Scientist: A tyrosine sits beside an aspartate on one helix of our site on the iron dependent repressor from Eubacteriales. The binder is a nanobody, numbered sequentially along its chain.

The target is: MANRIALTAANIRYLLALKTLEKEGAGTRSVDIASSLGLSKPSVHNMMNTFTEMGLVSKNAYGAAFLTELGNETANRYVRYYDSVEGLLKGSFPGAGDVGSATCYLLAEMPEASLEALCRRTEAGKAE

The starting nanobody is: QVQLVESGGGLVQPGGSLRLSCAASGINIYHALAGWYRQAPGKQRELVARSFVYFPLKYADSVKGRFTISRDNDKSTVYLQMNSLKPEDTAVYYCNIRYILASSSSSGESWGQGTQVTVSS

Here is the predicted structure of the unmutated complex.
Amino acid sequence: MANRIALTAANIRYLLALKTLEKEGAGTRSVDIASSLGLSKPSVHNMMNTFTEMGLVSKNAYGAAFLTELGNETANRYVRYYDSVEGLLKGSFPGAGDVGSATCYLLAEMPEASLEALCRRTEAGKAE
Amino acid sequence: QVQLVESGGGLVQPGGSLRLSCAASGINIYHALAGWYRQAPGKQRELVARSFVYFPLKYADSVKGRFTISRDNDKSTVYLQMNSLKPEDTAVYYCNIRYILASSSSSGESWGQGTQVTVSS
């Protein structure tokens, strides 16, 4: 069983962003993340340090940040979870508009086993 | 292959409006980081606006309150509504999409060819 990391909504938001922004083989620097997302350099720096402490990110000799194997596995799981939960929220609250923030909070508060089970039901339903 | 086609540029008087479109083929833009950039002659390309499902919208200070970025995920299209246009908005506008391919989880980036916006009396 993979090591499961407790993540805040902010952690999830940044992790999913980093997965989109990371260039395979080259990594991504905090300043490039900050400029791409329009966020302050201190906020990005602090989150990258948090991800390093959690084992989700490592830095090479040039200071570029990479998702670790754990970071990639975690990000890949949370993209699936995001899609499932967002779909559920949009289906249940069709007039709500943008549900992205609520999705990230739900992902943070729900046990990962529950999120995984939801995704498996969705995938099994497509195979049927 | 991901291809981006911008449209909607043109000549407009100061105070006028334009709506730029960026149609992306070959990807679902739902999780993509979408951005509009502009480049005036002799200047560096600068970010105008960006949309990313996980974060609040972001705008350059010079366009705040006048420009609105939006997207239609069903049509894989990103828009930039430009109101109260000024001569200093004159530039070539480029769409940029950064994305993850669903089939491989590989990331990618594509730029459009650019569309000219000219604001003059």
């Amino acid at each position: 069983m993979a090591n499961r990391i407790a993540l805040t909504a902010a952690n999830i938001r940044y992790l999913l962003a980093l997965k989109t922004l990371e260039k395979e083989g080259a990594g991504t620097r905090s300043v490039d993340i900050a400029s791409s997302l329009g966020l302050s350099k201190p906020s990005v720096h602090n989150m990258m340090n948090t991800f390093t402490e959690m084992g989700l990110v490592s830095k090479n000799a040039y200071g570029a940040a990479f998702l670790t194997e754990l970071g990639n596995e975690t990000a890949n799981r949370y993209v699936r979870y995001y899609d499932s939960v967002e779909g559920l929220l949009k289906g249940s609250f069709p007039g709500a508009g943008d549900v992205g923030s609520a999705t990230c909070y739900l992902l943070a508060e729900m046990p990962e086993a529950s999120l995984e089970a939801l995704c498996r039901r969705t995938e099994a339903g497509k195979a049927e | 292959q991901v291809q981006l086609v911008e449209s909607g540029g043109g000549l407009v008087q100061p105070g006028g409006s334009l709506r730029l479109s960026c149609a992306a083929s070959g990807i679902n833009i739902y999780h993509a980081l979408a951005g509009w950039y502009r480049q005036a002659p002799g200047k560096q390309r600068e970010l105008v606006a960006r949309s990313f499902v996980y974060f609040p919208l972001k705008y350059a200070d010079s366009v705040k309150g006048r420009f609105t970025i939006s997207r239609d995920n069903d049509k894989s299209t990103v828009y930039l509504q430009m109101n109260s246009l000024k001569p200093e908005d004159t530039a070539v506008y480029y769409c940029n999409i950064r994305y993850i391919l669903a089939s491989s989880s590989s990331s990618g980036e594509s730029w459009g060819q650019g569309t000219q916006v000219t604001v003059s009396s």

Colleague: That tyrosine is the target's Y82, in a mostly helical site. All the structures and binding outcomes here are computed, with no experimental support.

Scientist: Is F to L at position 52, in CDR2, likely to make the binder stickier?

Colleague: No, likely less sticky. The phenylalanine rests against the target's A17, T20 and L37, while leucine reaches only A17. The ring probably spans this patch better.

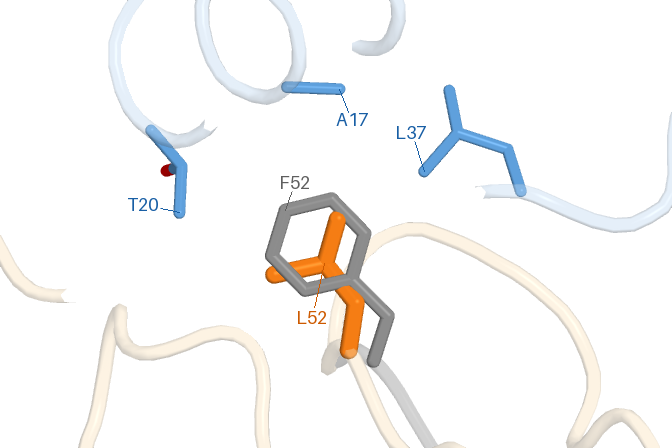
F to L at position 52 near target A17, T20 and L37, with the old side chain gray, the new one orange and the target blue. These views use one predicted model apiece and draw its polar contacts as dashes; the discussion ignores those that don't recur across predictions.

Scientist: Does A to T at position 102, in CDR3, strengthen or weaken the complex?

Colleague: Neither, in the prediction. Neither side chain makes lasting contact with the target, so we keep alanine.

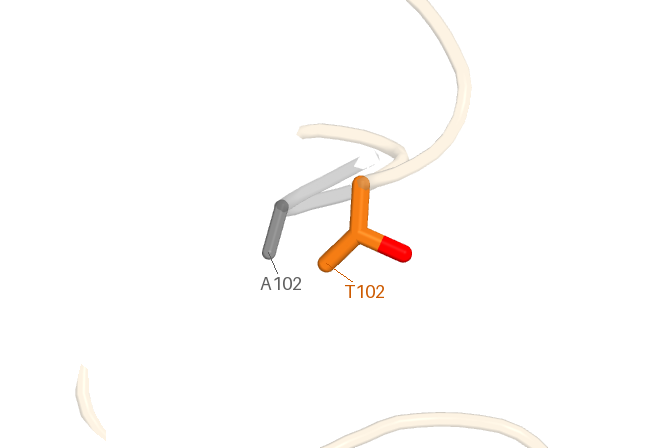
A to T at position 102, with no target residue close enough to draw.

Scientist: How does S to T at position 107, also in CDR3, affect the favourability of binding?

Colleague: It is predicted to be about the same. Both residues hydrogen-bond to the backbone of target E22, and the extra methyl seems to add nothing. Serine stays.

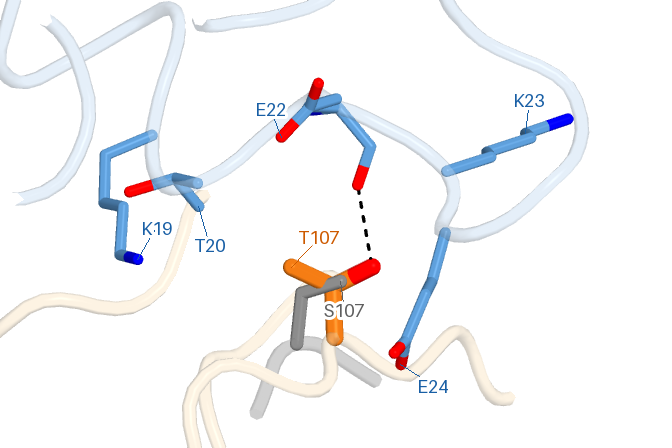
S to T at position 107 near target K19, E22 and K23.

Scientist: Does R to K at position 50, in CDR2, make this binder stickier?

Colleague: No, it is predicted to be far less sticky. Arginine lies against target L37, and the lysine variant has no reliable placement. Positive charge alone seems insufficient, so arginine's reach or flat tip may matter.

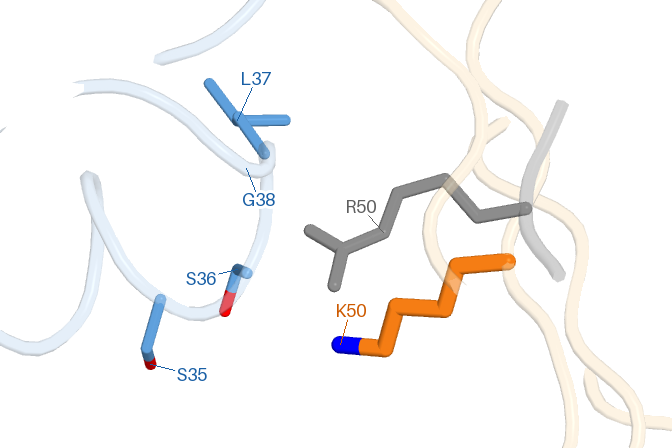
R to K at position 50 near target S35, S36 and L37.

Scientist: Does F to G at position 55, in CDR2, compromise recognition?

Colleague: No, predicted recognition improves, and this becomes the working design. Phenylalanine contacts target R13, Y14, A17, L37 and L39, whereas glycine only grazes R13, S36 and L37. But the binder shifts: its H31 gains contact with target Y82 and a backbone hydrogen bond to T20, and its F52 reaches target L21, though some other contacts go. Removing the ring may let the whole face settle better.

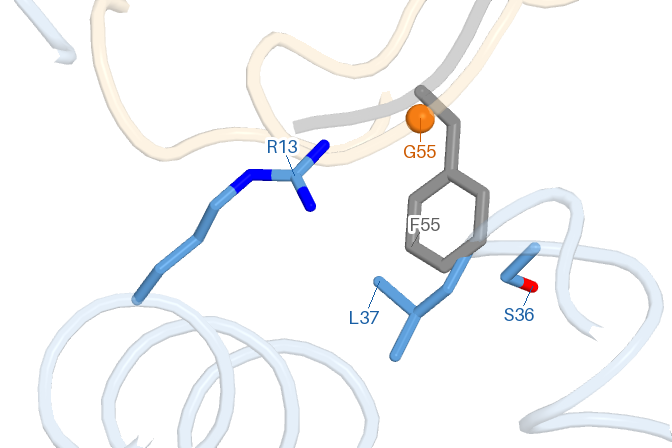
F to G at position 55 near target R13, S36 and L37, with the old binder laid onto the new pose.

Scientist: Would you say Y to M at neighbouring position 54 pushes affinity up or down?

Colleague: Far down, by prediction. Methionine keeps the backbone hydrogen bond to target R13 and the packing against R13 and L16, trading A17 for Y82. The binder's H31 loses target Y82, and its F52 loses L21. A rigid ring may brace the interface, but the contacts don't explain so large a drop.

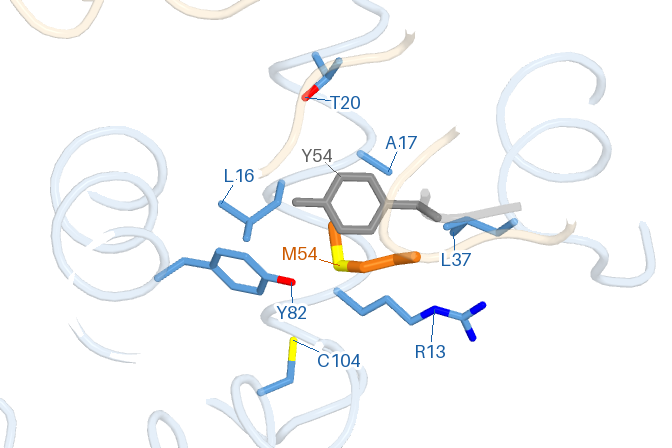
Y to M at position 54 near target R13, L16, A17 and Y82.

Scientist: Is H to F at position 31, in CDR1, likely to make it stickier?

Colleague: No, likely less sticky. Phenylalanine keeps target Y82 and adds L16, but loses the hydrogen bonds to D83 and T20. The binder's Y54 also loses its bond to target R13. A nonpolar ring has no donor to offer the aspartate, which may be part of the cost.

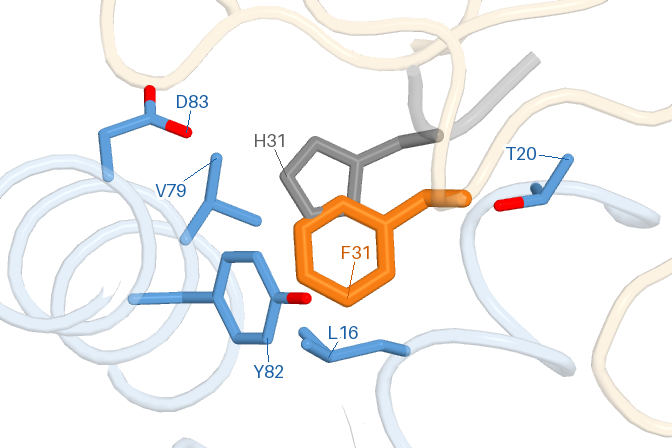
H to F at position 31 near target L16, T20, Y82 and D83.

Scientist: Does L to F at position 33, in CDR1, strengthen or weaken the complex?

Colleague: It weakens the modelled complex. Leucine just brushes target T20 and L21. Phenylalanine presses against L21, but the binder's R98 loses hydrogen bonds to the target backbone at T20 and E22, and its S107 loses the one to E22. The added bulk may nudge CDR3 away.

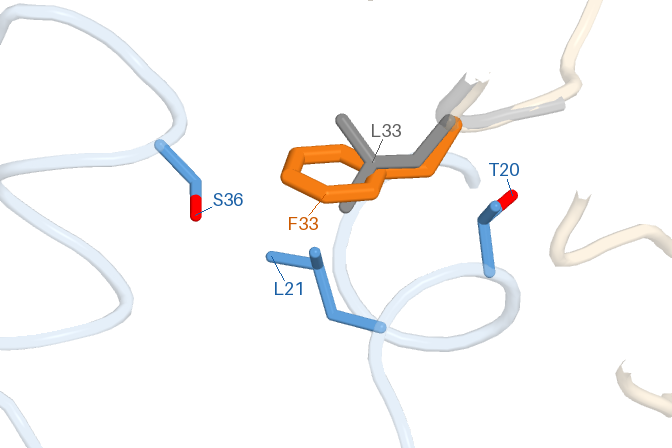
L to F at position 33 near target T20, L21 and S36.

Scientist: And how does L to S there affect the favourability of binding?

Colleague: It falls sharply in the prediction, and no dependable binding arrangement emerges. Leucine's light contact hardly explains that. Taking both substitutions together, I infer that a medium-sized hydrophobic side chain supports the surrounding loops.

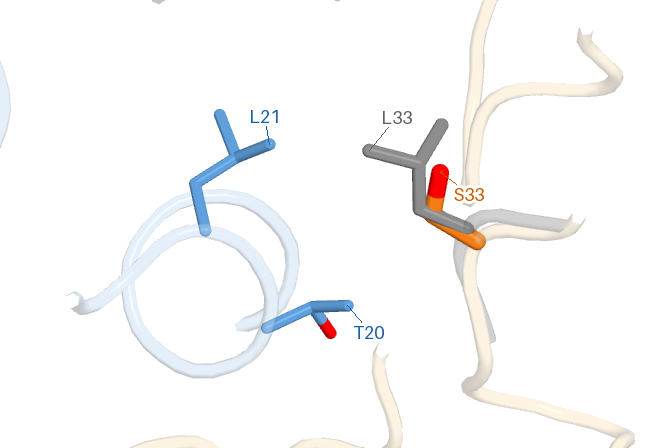
L to S at position 33 near target T20 and L21, with the variant laid onto the earlier pose.

Scientist: Does R to L at position 50 make it stickier?

Colleague: No, less sticky, as computed. In the working design this arginine hydrogen-bonds to target S35, while leucine makes no lasting contact. The binder's R98 also loses its bonds to the backbone of target T20 and E22. Given the lysine result, arginine's particular hydrogen-bonding geometry probably counts.

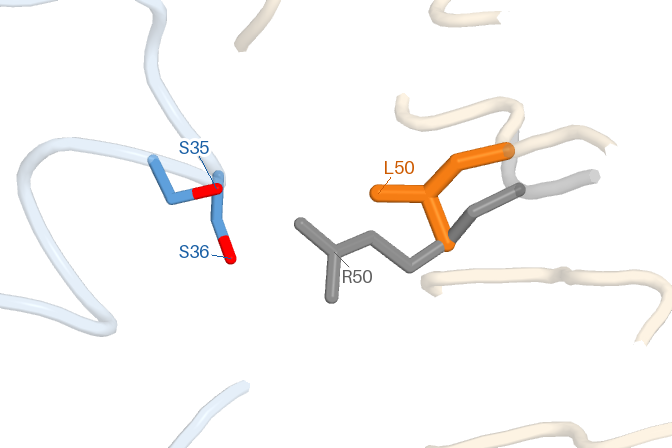
R to L at position 50 near target S35 and S36.

Scientist: Does H to Q at position 31 compromise recognition?

Colleague: Yes, predicted recognition suffers. Glutamine keeps the contact with target Y82 and the hydrogen bond to D83, but it bonds to the backbone of V79 and loses the link to T20. Reaching the aspartate is apparently not enough, and histidine's compact ring may fit better.

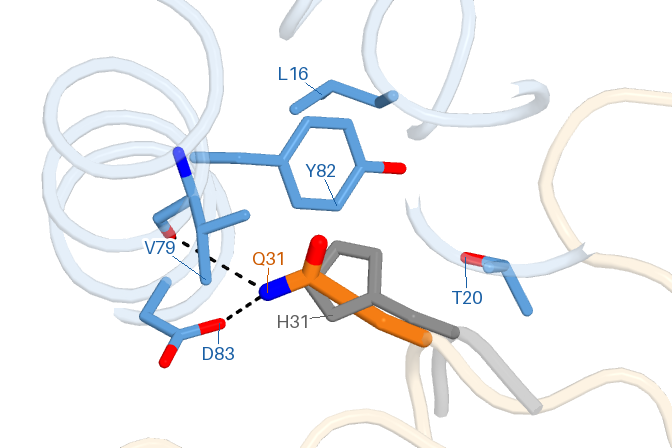
H to Q at position 31 near target T20, V79, Y82 and D83.

Scientist: What's your view of F to P at position 52: affinity up or down?

Colleague: Predicted affinity goes far down. The phenylalanine now covers target A17, T20, L21, S36 and L37, and the proline variant cannot be placed with confidence. Proline offers much less surface and may also distort CDR2.

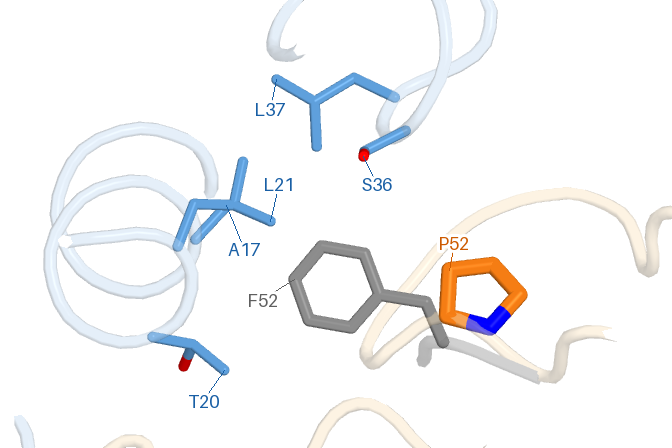
F to P at position 52 near target A17, T20, L21, S36 and L37, with the variant laid onto the earlier pose.

Scientist: Is G to K at position 55 likely to make it stickier?

Colleague: No, likely much less sticky, with no trustworthy placement. Glycine sits close to target R13, S36 and L37. Lysine would put bulk there, and a positive charge near an arginine. Since glycine also beats phenylalanine, small size or backbone freedom seems to be the advantage.

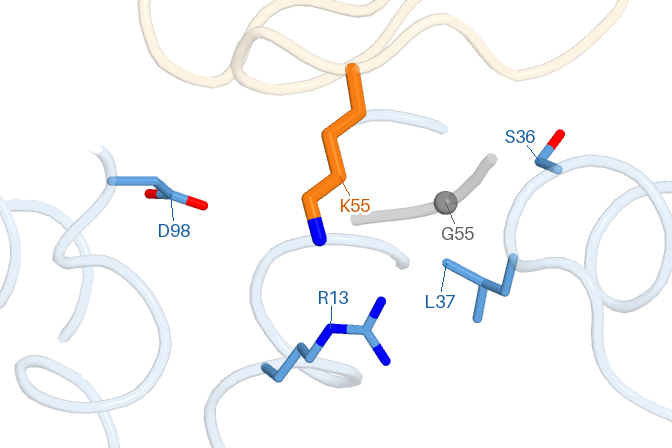
G to K at position 55 near target R13, S36 and L37, with the variant laid onto the earlier pose.

Scientist: Does S to L at position 105, in CDR3, strengthen or weaken the complex?

Colleague: It strengthens the predicted complex and joins the working design. The backbone hydrogen bond to target K19 survives, and leucine adds packing against N76 and R80. The binder's S107 switches from the backbone of target E22 to that of K19. Even polar residues have carbon stretches for a leucine to cover, which probably explains the gain.

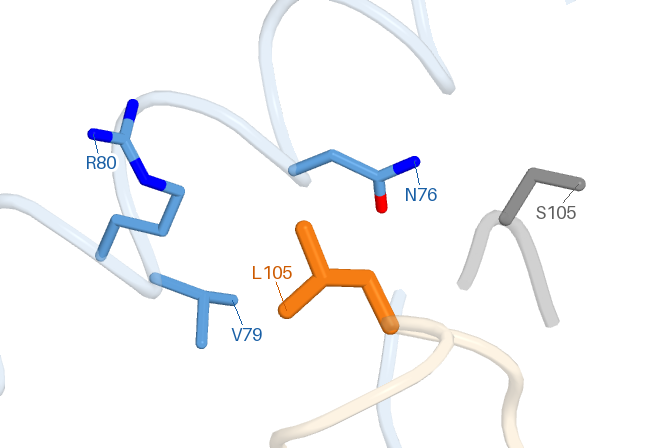
S to L at position 105 near target N76, V79 and R80, with the old binder laid onto the new pose.

Scientist: With that leucine in place, how does F to P at position 52 affect the favourability of binding?

Colleague: It again drops steeply in the prediction, leaving the binder's placement uncertain. The added CDR3 packing apparently cannot replace the ring's coverage of target A17, T20, L21, S36 and L37.

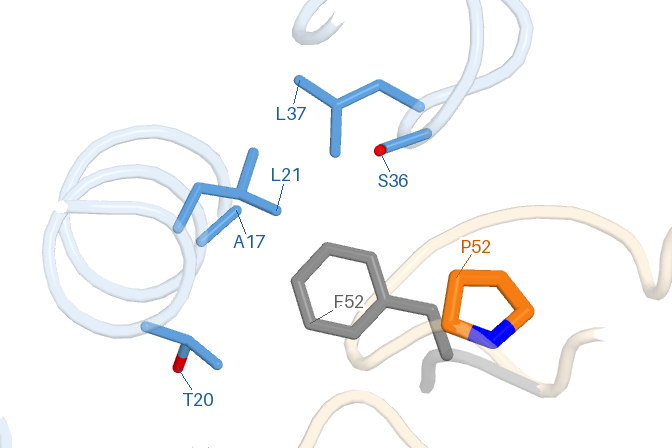
F to P at position 52 near target A17, T20, L21, S36 and L37, with the variant laid onto the earlier pose.

Scientist: Does N to L at position 28, in CDR1, make it stickier?

Colleague: Yes, it is predicted to be stickier, so we carry it forward. Asparagine only skims target D83, and leucine skims both D83 and V79. A nonpolar neighbour may suit that valine, but such faint contacts don't really explain the improvement.

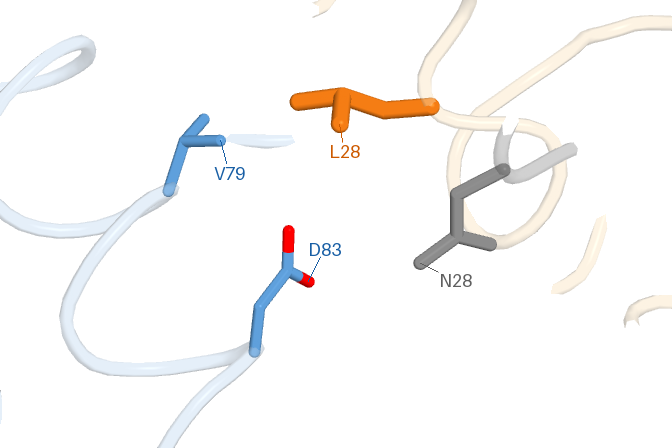
N to L at position 28 near target V79 and D83.

Scientist: In this working design, does H to F at position 31 compromise recognition?

Colleague: Yes, predicted recognition is worse. This time phenylalanine keeps the backbone bond to target T20 and packs against L16, V79 and Y82. Yet the hydrogen bond to D83 goes, as does the one from binder Y54 to target R13. Extra packing seems not to repay those losses.

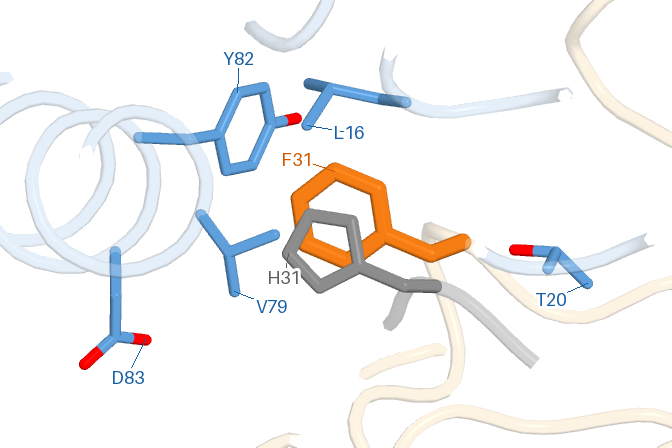
H to F at position 31 near target L16, T20, V79, Y82 and D83.

Scientist: Which design comes out best overall?

Colleague: The one combining F to G at position 55, S to L at position 105 and N to L at position 28. It is predicted to bind far better than the start, with a confidently modelled interface.

Its sequence is: QVQLVESGGGLVQPGGSLRLSCAASGILIYHALAGWYRQAPGKQRELVARSFVYGPLKYADSVKGRFTISRDNDKSTVYLQMNSLKPEDTAVYYCNIRYILASSLSSGESWGQGTQVTVSS

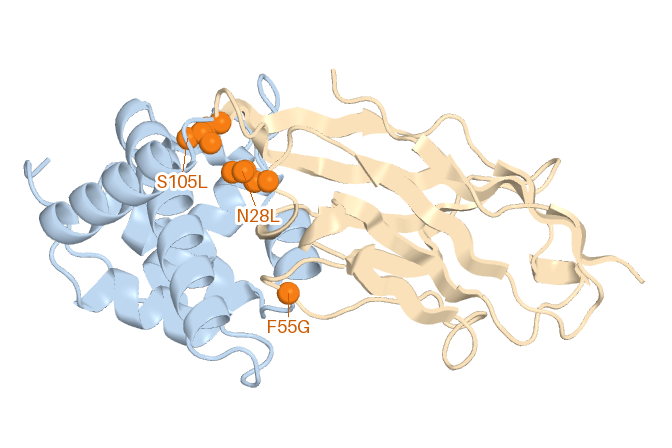
The final complex, with the target pale blue, the binder pale orange and side chains that differ from the start as orange spheres.

Scientist: So what does this target want from a binder?

Colleague: The predictions favor aromatic rings at binder positions 52 and 54: phenylalanine over target A17, T20, L21, S36 and L37, and tyrosine against R13, L16 and A17. They favor histidine at 31, touching target Y82 while bonding to D83 and T20, and arginine at 50, bonding to target S35. Leucine suits 105, against target N76 and R80, as well as 28 and 33, while glycine suits 55. Binder R98 and S107 hold the target backbone around K19, L21 and E22, though substitutions at 98 are untested.

They disfavor large side chains at 55, losing either aromatic ring, and swapping the leucine at 33 for something much larger or small and polar. Avoid giving up hydrogen bonds for extra packing, and don't assume that lysine can stand in for the arginine at 50.